# Antibody Fv variants against ParM

The target is the chromosome segregation protein ParM from Enterobacteriaceae.

Target sequence: MNNANMLEDGTEHRLERFSRIQKDALVLLLLCKEKGTAIVPFTRLLGFINSVPDCQVVAESNLRKSLKTLQQNGYVWKYRNKNDLTVSFELTSSGELQATSFRVRRLEAWGQADE

Starting Fv, numbered sequentially along each chain: VH: QVQLVQSGAEVKKPGSSVKVSCKASGGTFSKLTISWVRQAPGQGLEYLGWIHLKYDIIKYNEKFKGRVTITADKSTSTAYMELSSLRSEDTAVYYCARIATYSRNRPYFSYWGQGTMVTVSS VL: DVVMTQSPLSLPVTLGQPASISCRSSQSEPAILFRGGFYWFQQRPGQSPRRLIYEISNRDSGVPDRFSGSGSGTDFTLKISRVEAEDVGVYYCMQNLKGSSTFGQGTKLEIK

Computed backbone of the complex, before any changes:
Amino acid sequence: MNNANMLEDGTEHRLERFSRIQKDALVLLLLCKEKGTAIVPFTRLLGFINSVPDCQVVAESNLRKSLKTLQQNGYVWKYRNKNDLTVSFELTSSGELQATSFRVRRLEAWGQADE
Amino acid sequence: QVQLVQSGAEVKKPGSSVKVSCKASGGTFSKLTISWVRQAPGQGLEYLGWIHLKYDIIKYNEKFKGRVTITADKSTSTAYMELSSLRSEDTAVYYCARIATYSRNRPYFSYWGQGTMVTVSS
Amino acid sequence: DVVMTQSPLSLPVTLGQPASISCRSSQSEPAILFRGGFYWFQQRPGQSPRRLIYEISNRDSGVPDRFSGSGSGTDFTLKISRVEAEDVGVYYCMQNLKGSSTFGQGTKLEIK
Repeated sequence: MNNANMLEDGTEHRLERFSRIQKDALVLLLLCKEKGTAIVPFTRLLGFINSVPDCQVVAESNLRKSLKTLQQNGYVWKYRNKNDLTVSFELTSSGELQATSFRVRRLEAWGQADE
Repeated sequence: QVQLVQSGAEVKKPGSSVKVSCKASGGTFSKLTISWVRQAPGQGLEYLGWIHLKYDIIKYNEKFKGRVTITADKSTSTAYMELSSLRSEDTAVYYCARIATYSRNRPYFSYWGQGTMVTVSS
Repeated sequence: DVVMTQSPLSLPVTLGQPASISCRSSQSEPAILFRGGFYWFQQRPGQSPRRLIYEISNRDSGVPDRFSGSGSGTDFTLKISRVEAEDVGVYYCMQNLKGSSTFGQGTKLEIK
């Protein structure tokens, strides 16, 4: 049976294609988690993406849309702080697997990993 | 364990070419990244380029672009580095290496060949 | 462009004492990890280099725990908590940014 493809809400649906912004967000969340920050504010994600040299500037609305799509497809959790309305994101289990795959594929393309 | 065995030492004249081989054993060659690094006598390490055998991606250090050609023969599990228009400052030990960090999302051992001394003298 | 500056270039150390080797990059830690990797290599006399540390702070299998790596901003450090005779050699940092690799100049570690 195809239980490995089930989303957390029981829907058998996964993204077949990811945008560059979606891939970047997943990899950044993974790197932040590895450094001890599993729940990352949206503004920190946006600031980091736009601070990386040689990257195309990412509009806030485009990052919001990309994270919304990732959340809707079960790759990230979204949290909202009631006091200051800060929005933060965390990888789901599926999100972590996908982010790891993208990171390894990038490293492979850069001669830094196999397979 | 993967082992990288390189071809023997060479003495070359300026203006000629050298082709160093690097035979891999003990693993799946077609999935490897093979890097080439040199070290002039008493000097540090210098990156030449790499080939990713699964994706057939090759990248060269821009300093050597136009003189370095990296190839592979998957049927013999052998990678090659050819350096043309040799100069005396190309005298160095040439290494092939597997510097890649991950295989199947896990950390992996790095492996270096024994080195190939190339001496360029008139 | 990427610039890597390693210091000191020569490091005499008494056996059993700590050693610290610095590598400064023109790129910060987050940019390096997002776009590639950062590594430390050891080359013992007469031997091929071997990798010690990958991704700034992770030891390779079989590397003694007296070796540790760290990074903050553009400054990266390899530390040896207690130098042993087998640690003699040259140490190199290396960074890879989107497939382009650059080594530091090397630090020759010697026993006083």

All structures and effects on binding are computational predictions, not measurements.

## Light-chain A31→I

Light-chain A31, in CDR-L1, rests against target P53. With isoleucine, predicted binding is much weaker, and the starting design remains the parent. No reliable pose emerges, but the branched side chain may be too bulky here.

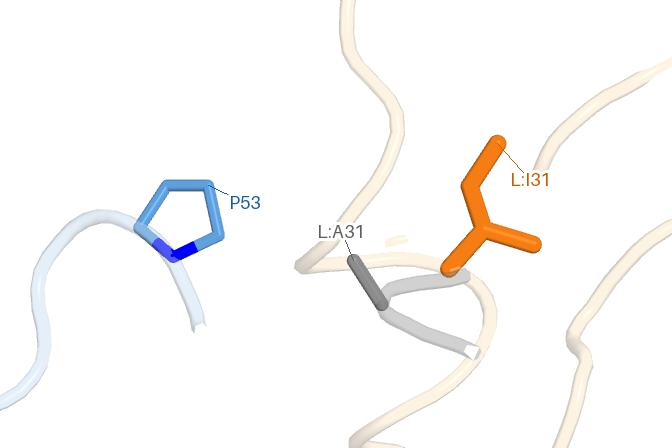
Light-chain A31→I overlaid on the parent's pose near target P53, with the old side chain gray, the new one orange and target residues blue. In every panel, a dashed line is a polar contact in that particular model; some don't hold up in repeat predictions, and the text doesn't count them.

## Heavy-chain R98→K + A100→Y

In CDR-H3, heavy-chain R98 forms a salt bridge with target D114, while A100 touches target Q112 and A113. The pair greatly weakens predicted binding and is dropped. The complex is uncertain; lysine's shorter reach, tyrosine's bulk or both could be responsible.

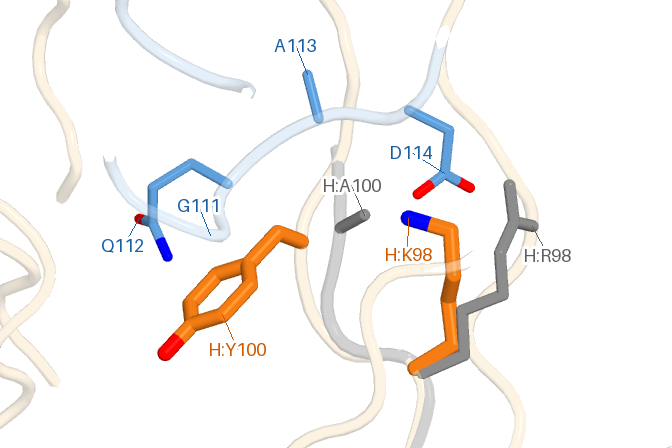
Heavy-chain R98→K + A100→Y overlaid on the parent's pose, beside target G111 to D114.

## Heavy-chain A100→S

This step changes only heavy-chain A100, which lies against target Q112 and A113. Predicted binding is weaker, so alanine stays. Serine's contacts cannot be assigned reliably, but its hydroxyl may suit this spot less well than a small nonpolar group.

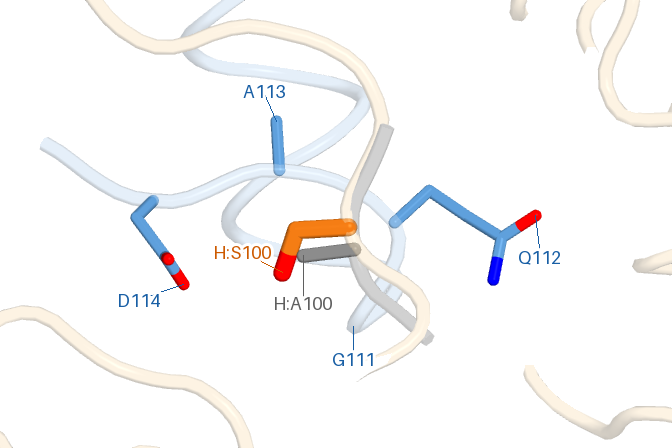
Heavy-chain A100→S overlaid on the parent's pose, beside target G111 to D114.

## Light-chain F34→E

Light-chain F34, in CDR-L1, sits among target D24, V27, L28, F48 and V52. Glutamate makes predicted binding far weaker and is discarded. Although the pose is unresolved, a negative charge probably fits poorly in a largely hydrophobic patch edged by aspartate.

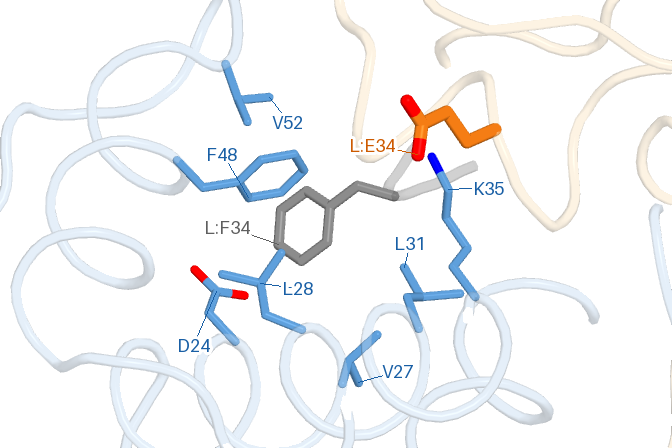
Light-chain F34→E overlaid on the parent's pose, near target D24, V27, L28, F48 and V52.

## Heavy-chain H52→F + R98→L

Heavy-chain H52, in CDR-H2, touches target E108 and hydrogen-bonds to the A113 backbone; heavy-chain R98 pairs with target D114. Predicted binding weakens sharply, and the parent stands. There is no dependable pose. Neither replacement can make those polar bonds, a plausible cause, though their effects cannot be separated.

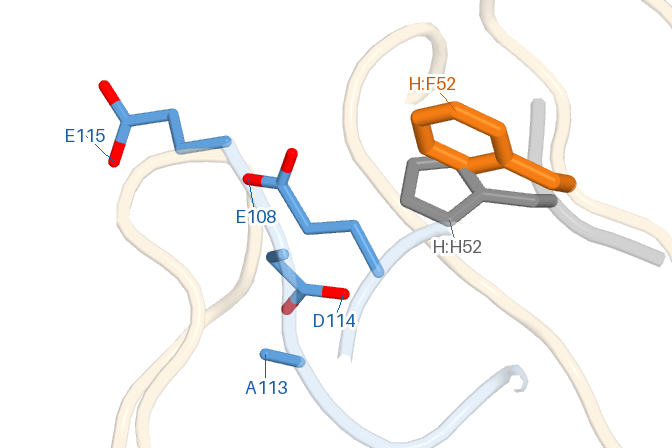
Heavy-chain H52→F overlaid on the parent's pose, near target E108, A113, D114 and E115.

## Heavy-chain Y102→F + light-chain F34→M

Heavy-chain Y102, in CDR-H3, contacts target L107, and light-chain F34 occupies the patch around target L28. Together the changes give much weaker predicted binding, and neither is kept. With the new contacts uncertain, the missing hydroxyl, the missing ring or both may be the cause.

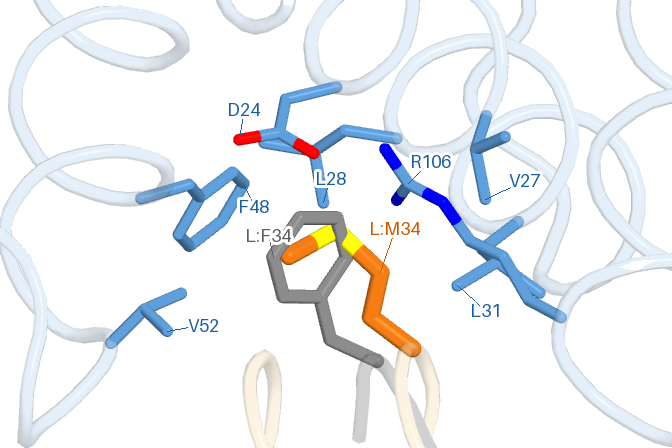
Light-chain F34→M near target D24, V27, L28, F48 and V52.

## Light-chain G36→M

Light-chain G36, in CDR-L1, only grazes target L107 and W110. Predicted binding is far weaker with methionine, so glycine remains. The variant cannot be placed with confidence; the loop may need glycine's flexibility or lack room for a side chain.

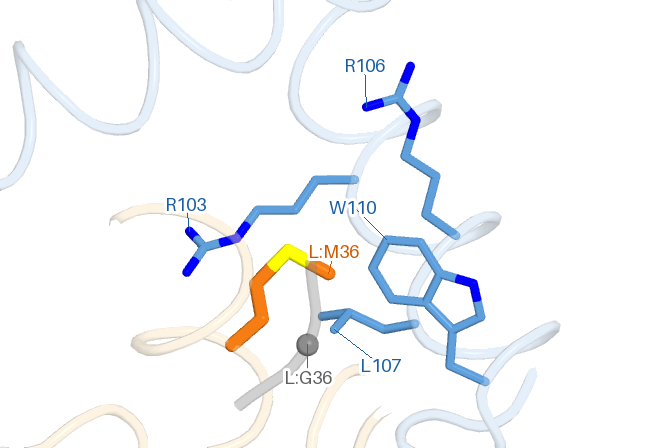
Light-chain G36→M overlaid on the parent's pose, near target R103, R106, L107 and W110.

## Light-chain R35→F

Light-chain R35, in CDR-L1, touches target V52 and hydrogen-bonds to the P53 backbone. Phenylalanine strengthens predicted binding, and this variant becomes the parent. The ring meets target V52, C55 and W110, suggesting that nonpolar packing compensates for the lost hydrogen bond.

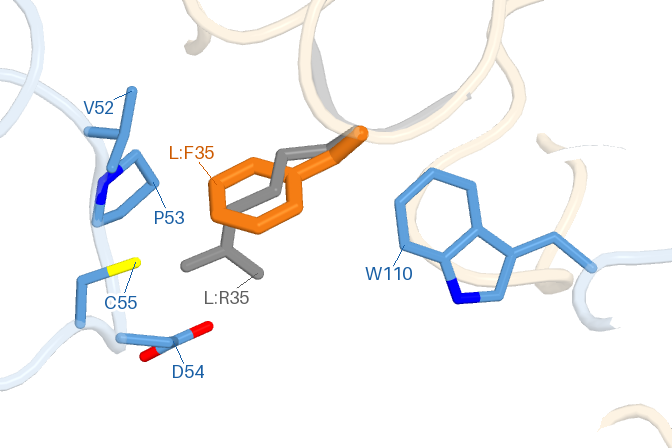
Light-chain R35→F near target V52, P53, C55 and W110.

## Heavy-chain H52→N

In this parent, heavy-chain H52 contacts target E108 and D114 and bonds to the A113 backbone. Predicted binding is stronger with asparagine, which is carried forward. It merely brushes target E108 and A113, so the contacts do not explain the gain.

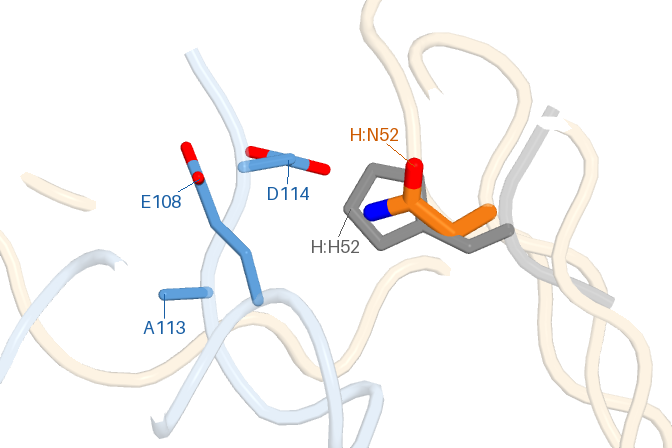
Heavy-chain H52→N near target E108, A113 and D114.

## Light-chain P30→I

Light-chain P30, in CDR-L1, has no consistent target contact in the parent. The change yields stronger predicted binding and is retained. Isoleucine reaches target L31, C32, K35 and F48, probably extending the loop's hydrophobic coverage, although light-chain F35 loses contact with target W110.

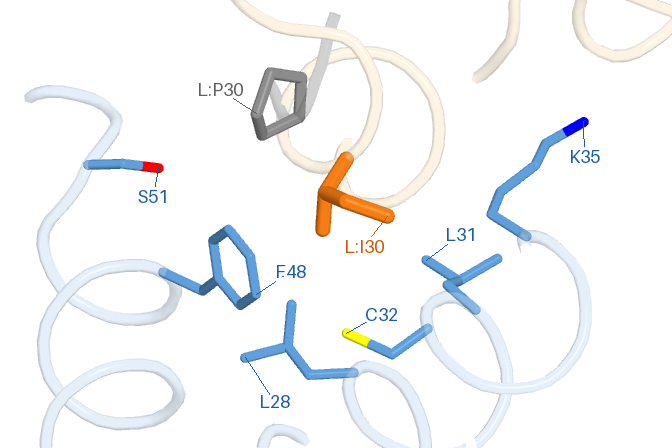
Light-chain P30→I near target L31, C32, K35 and F48.

## Light-chain F35→Y

Light-chain F35 now touches only target V52. Adding a hydroxyl leaves predicted binding about the same, and the parent is unchanged. Tyrosine contacts target V52, P53 and W110, while light-chain I30 loses target K35; the gains and loss may cancel.

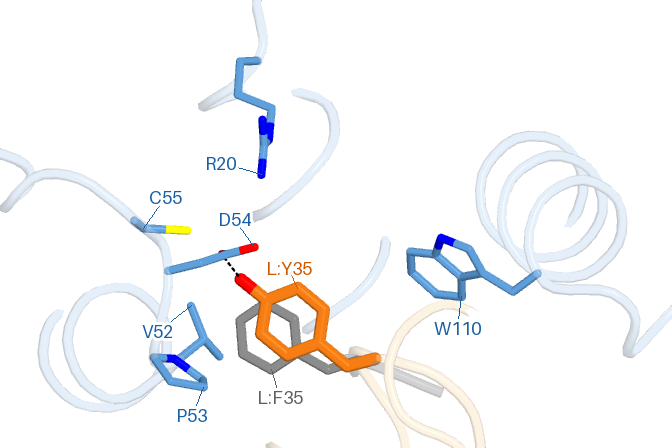
Light-chain F35→Y near target V52, P53 and W110.

## Light-chain F34→H

The parent's light-chain F34 nestles against target D24, V27, L28 and L31. Histidine weakens predicted binding and is not adopted. It keeps those neighbors and hydrogen-bonds to target R106, but light-chain I30 loses target L31, C32 and K35. The more polar ring may unsettle the loop's packing.

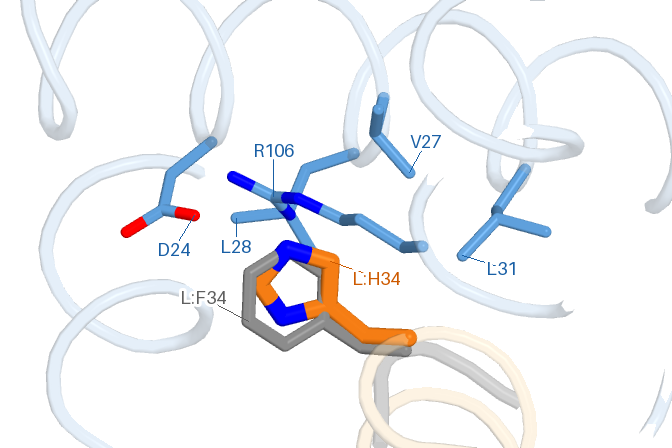
Light-chain F34→H near target D24, V27, L28, L31 and R106.

## Light-chain N96→G

Light-chain N96, in CDR-L3, lies against target Q112. Removing its side chain makes predicted binding much weaker, so asparagine stays. Glycine scarcely reaches Q112, and light-chain K98 loses a salt bridge to target D54. Lost packing and a looser loop could both contribute.

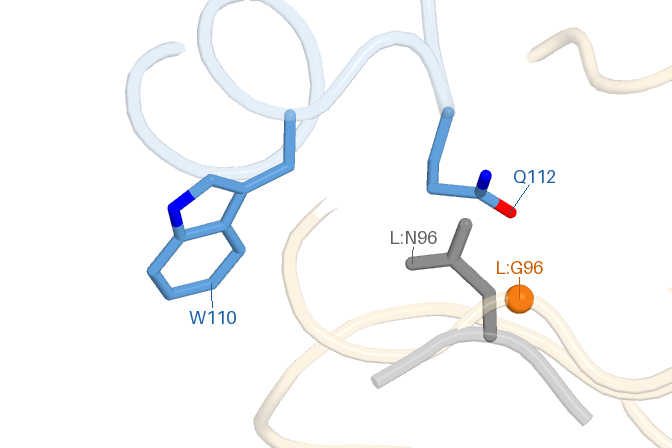
Light-chain N96→G near target W110 and Q112.

## Light-chain F35→R + Y39→H

In CDR-L1, light-chain F35 contacts target V52, while Y39 packs against and hydrogen-bonds to target Q112. Predicted binding is stronger, and both changes enter the parent. The restored arginine still touches V52 and histidine keeps a bond to Q112, but light-chain K98 loses its bridge to target D54. These contacts do not explain the gain, and neither change can be credited alone.

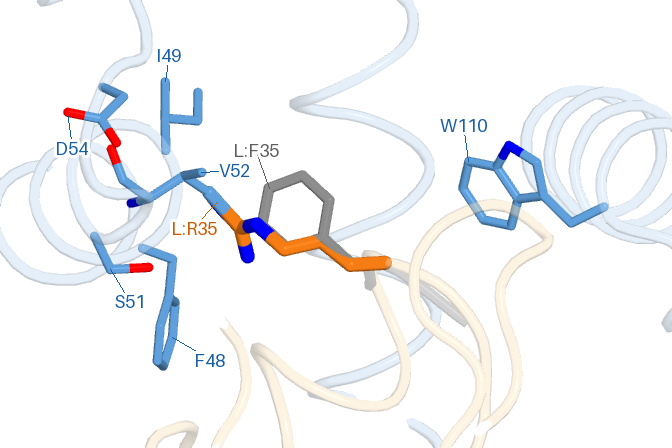
Light-chain F35→R near target F48, V52, D54 and W110.

## Light-chain F34→T

Light-chain F34 still contacts target D24, V27, L28 and L31. With threonine, predicted binding is far weaker, and the parent stands. Only the L28 contact survives, and light-chain S57 loses its hydrogen bond to target K35. Threonine is probably too small and polar to cover the patch.

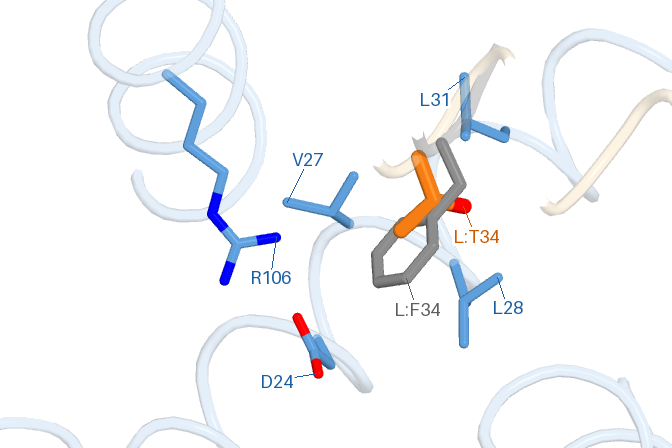
Light-chain F34→T near target D24, V27, L28 and L31.

## Light-chain F34→M

This step replaces only the light-chain F34 ring, which rests on target D24, V27, L28 and L31. Predicted binding is weaker, so phenylalanine is kept. Methionine preserves these contacts, yet light-chain I30 loses target L31, C32 and K35. A flexible side chain may support the loop less well than a rigid nonpolar ring.

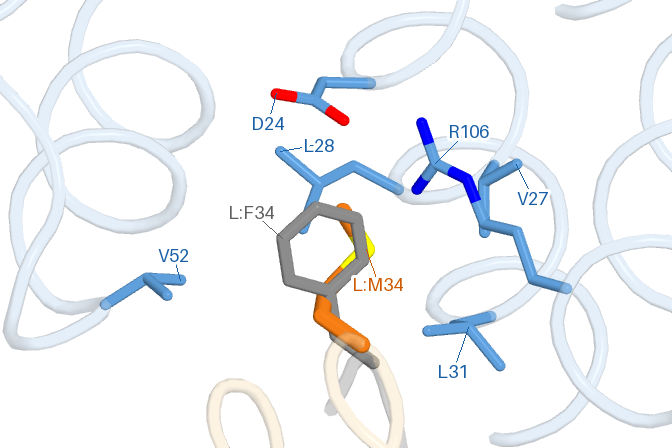
Light-chain F34→M near target D24, V27, L28 and L31.

## Heavy-chain H52→N + light-chain P30→I + Y39→H

The best design in the series differs from the start by these three changes, with light-chain position 35 back to arginine. Its predicted binding is far stronger than the starting design's, and its interface is modelled with confidence.

Final Fv: VH: QVQLVQSGAEVKKPGSSVKVSCKASGGTFSKLTISWVRQAPGQGLEYLGWINLKYDIIKYNEKFKGRVTITADKSTSTAYMELSSLRSEDTAVYYCARIATYSRNRPYFSYWGQGTMVTVSS VL: DVVMTQSPLSLPVTLGQPASISCRSSQSEIAILFRGGFHWFQQRPGQSPRRLIYEISNRDSGVPDRFSGSGSGTDFTLKISRVEAEDVGVYYCMQNLKGSSTFGQGTKLEIK

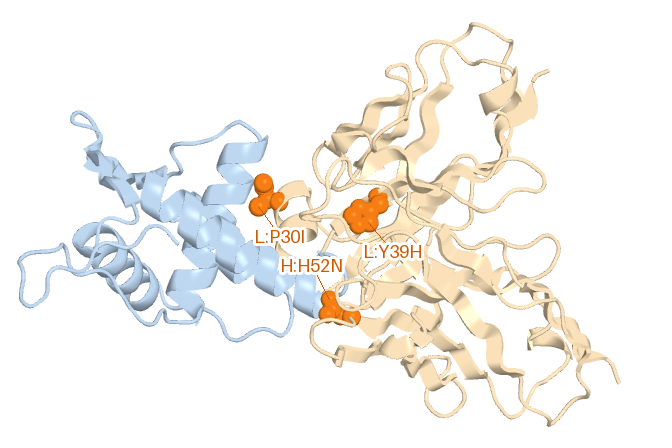
The final complex, with the target pale blue, the binder pale orange and side chains that differ from the start as orange spheres.

The predictions favor hydrophobic packing on the ParM helices around L28, L31 and F48, supplied by light-chain I30, L33 and F34. Phenylalanine at position 34 outperforms every charged, polar or flexible replacement tried. Light-chain E29 and E55 add salt bridges to target K35 and R103, while light-chain position 35 accepts arginine or an aromatic ring.

Along target G111 to E115, the favored contacts are more polar. Heavy-chain R98 pairs with target D114, heavy-chain K31 and K54 pair with target E115, and the CDR-H3 backbone bonds to the target's. Light-chain H39 and N96 meet target Q112, heavy-chain W50 covers target A109 to G111, and asparagine is preferred to histidine at heavy-chain position 52.

The predictions argue against enlarging light-chain A31, light-chain G36 or heavy-chain A100, and against removing the side chain of light-chain N96. They also suggest keeping heavy-chain R98, although its replacements appear only alongside other changes.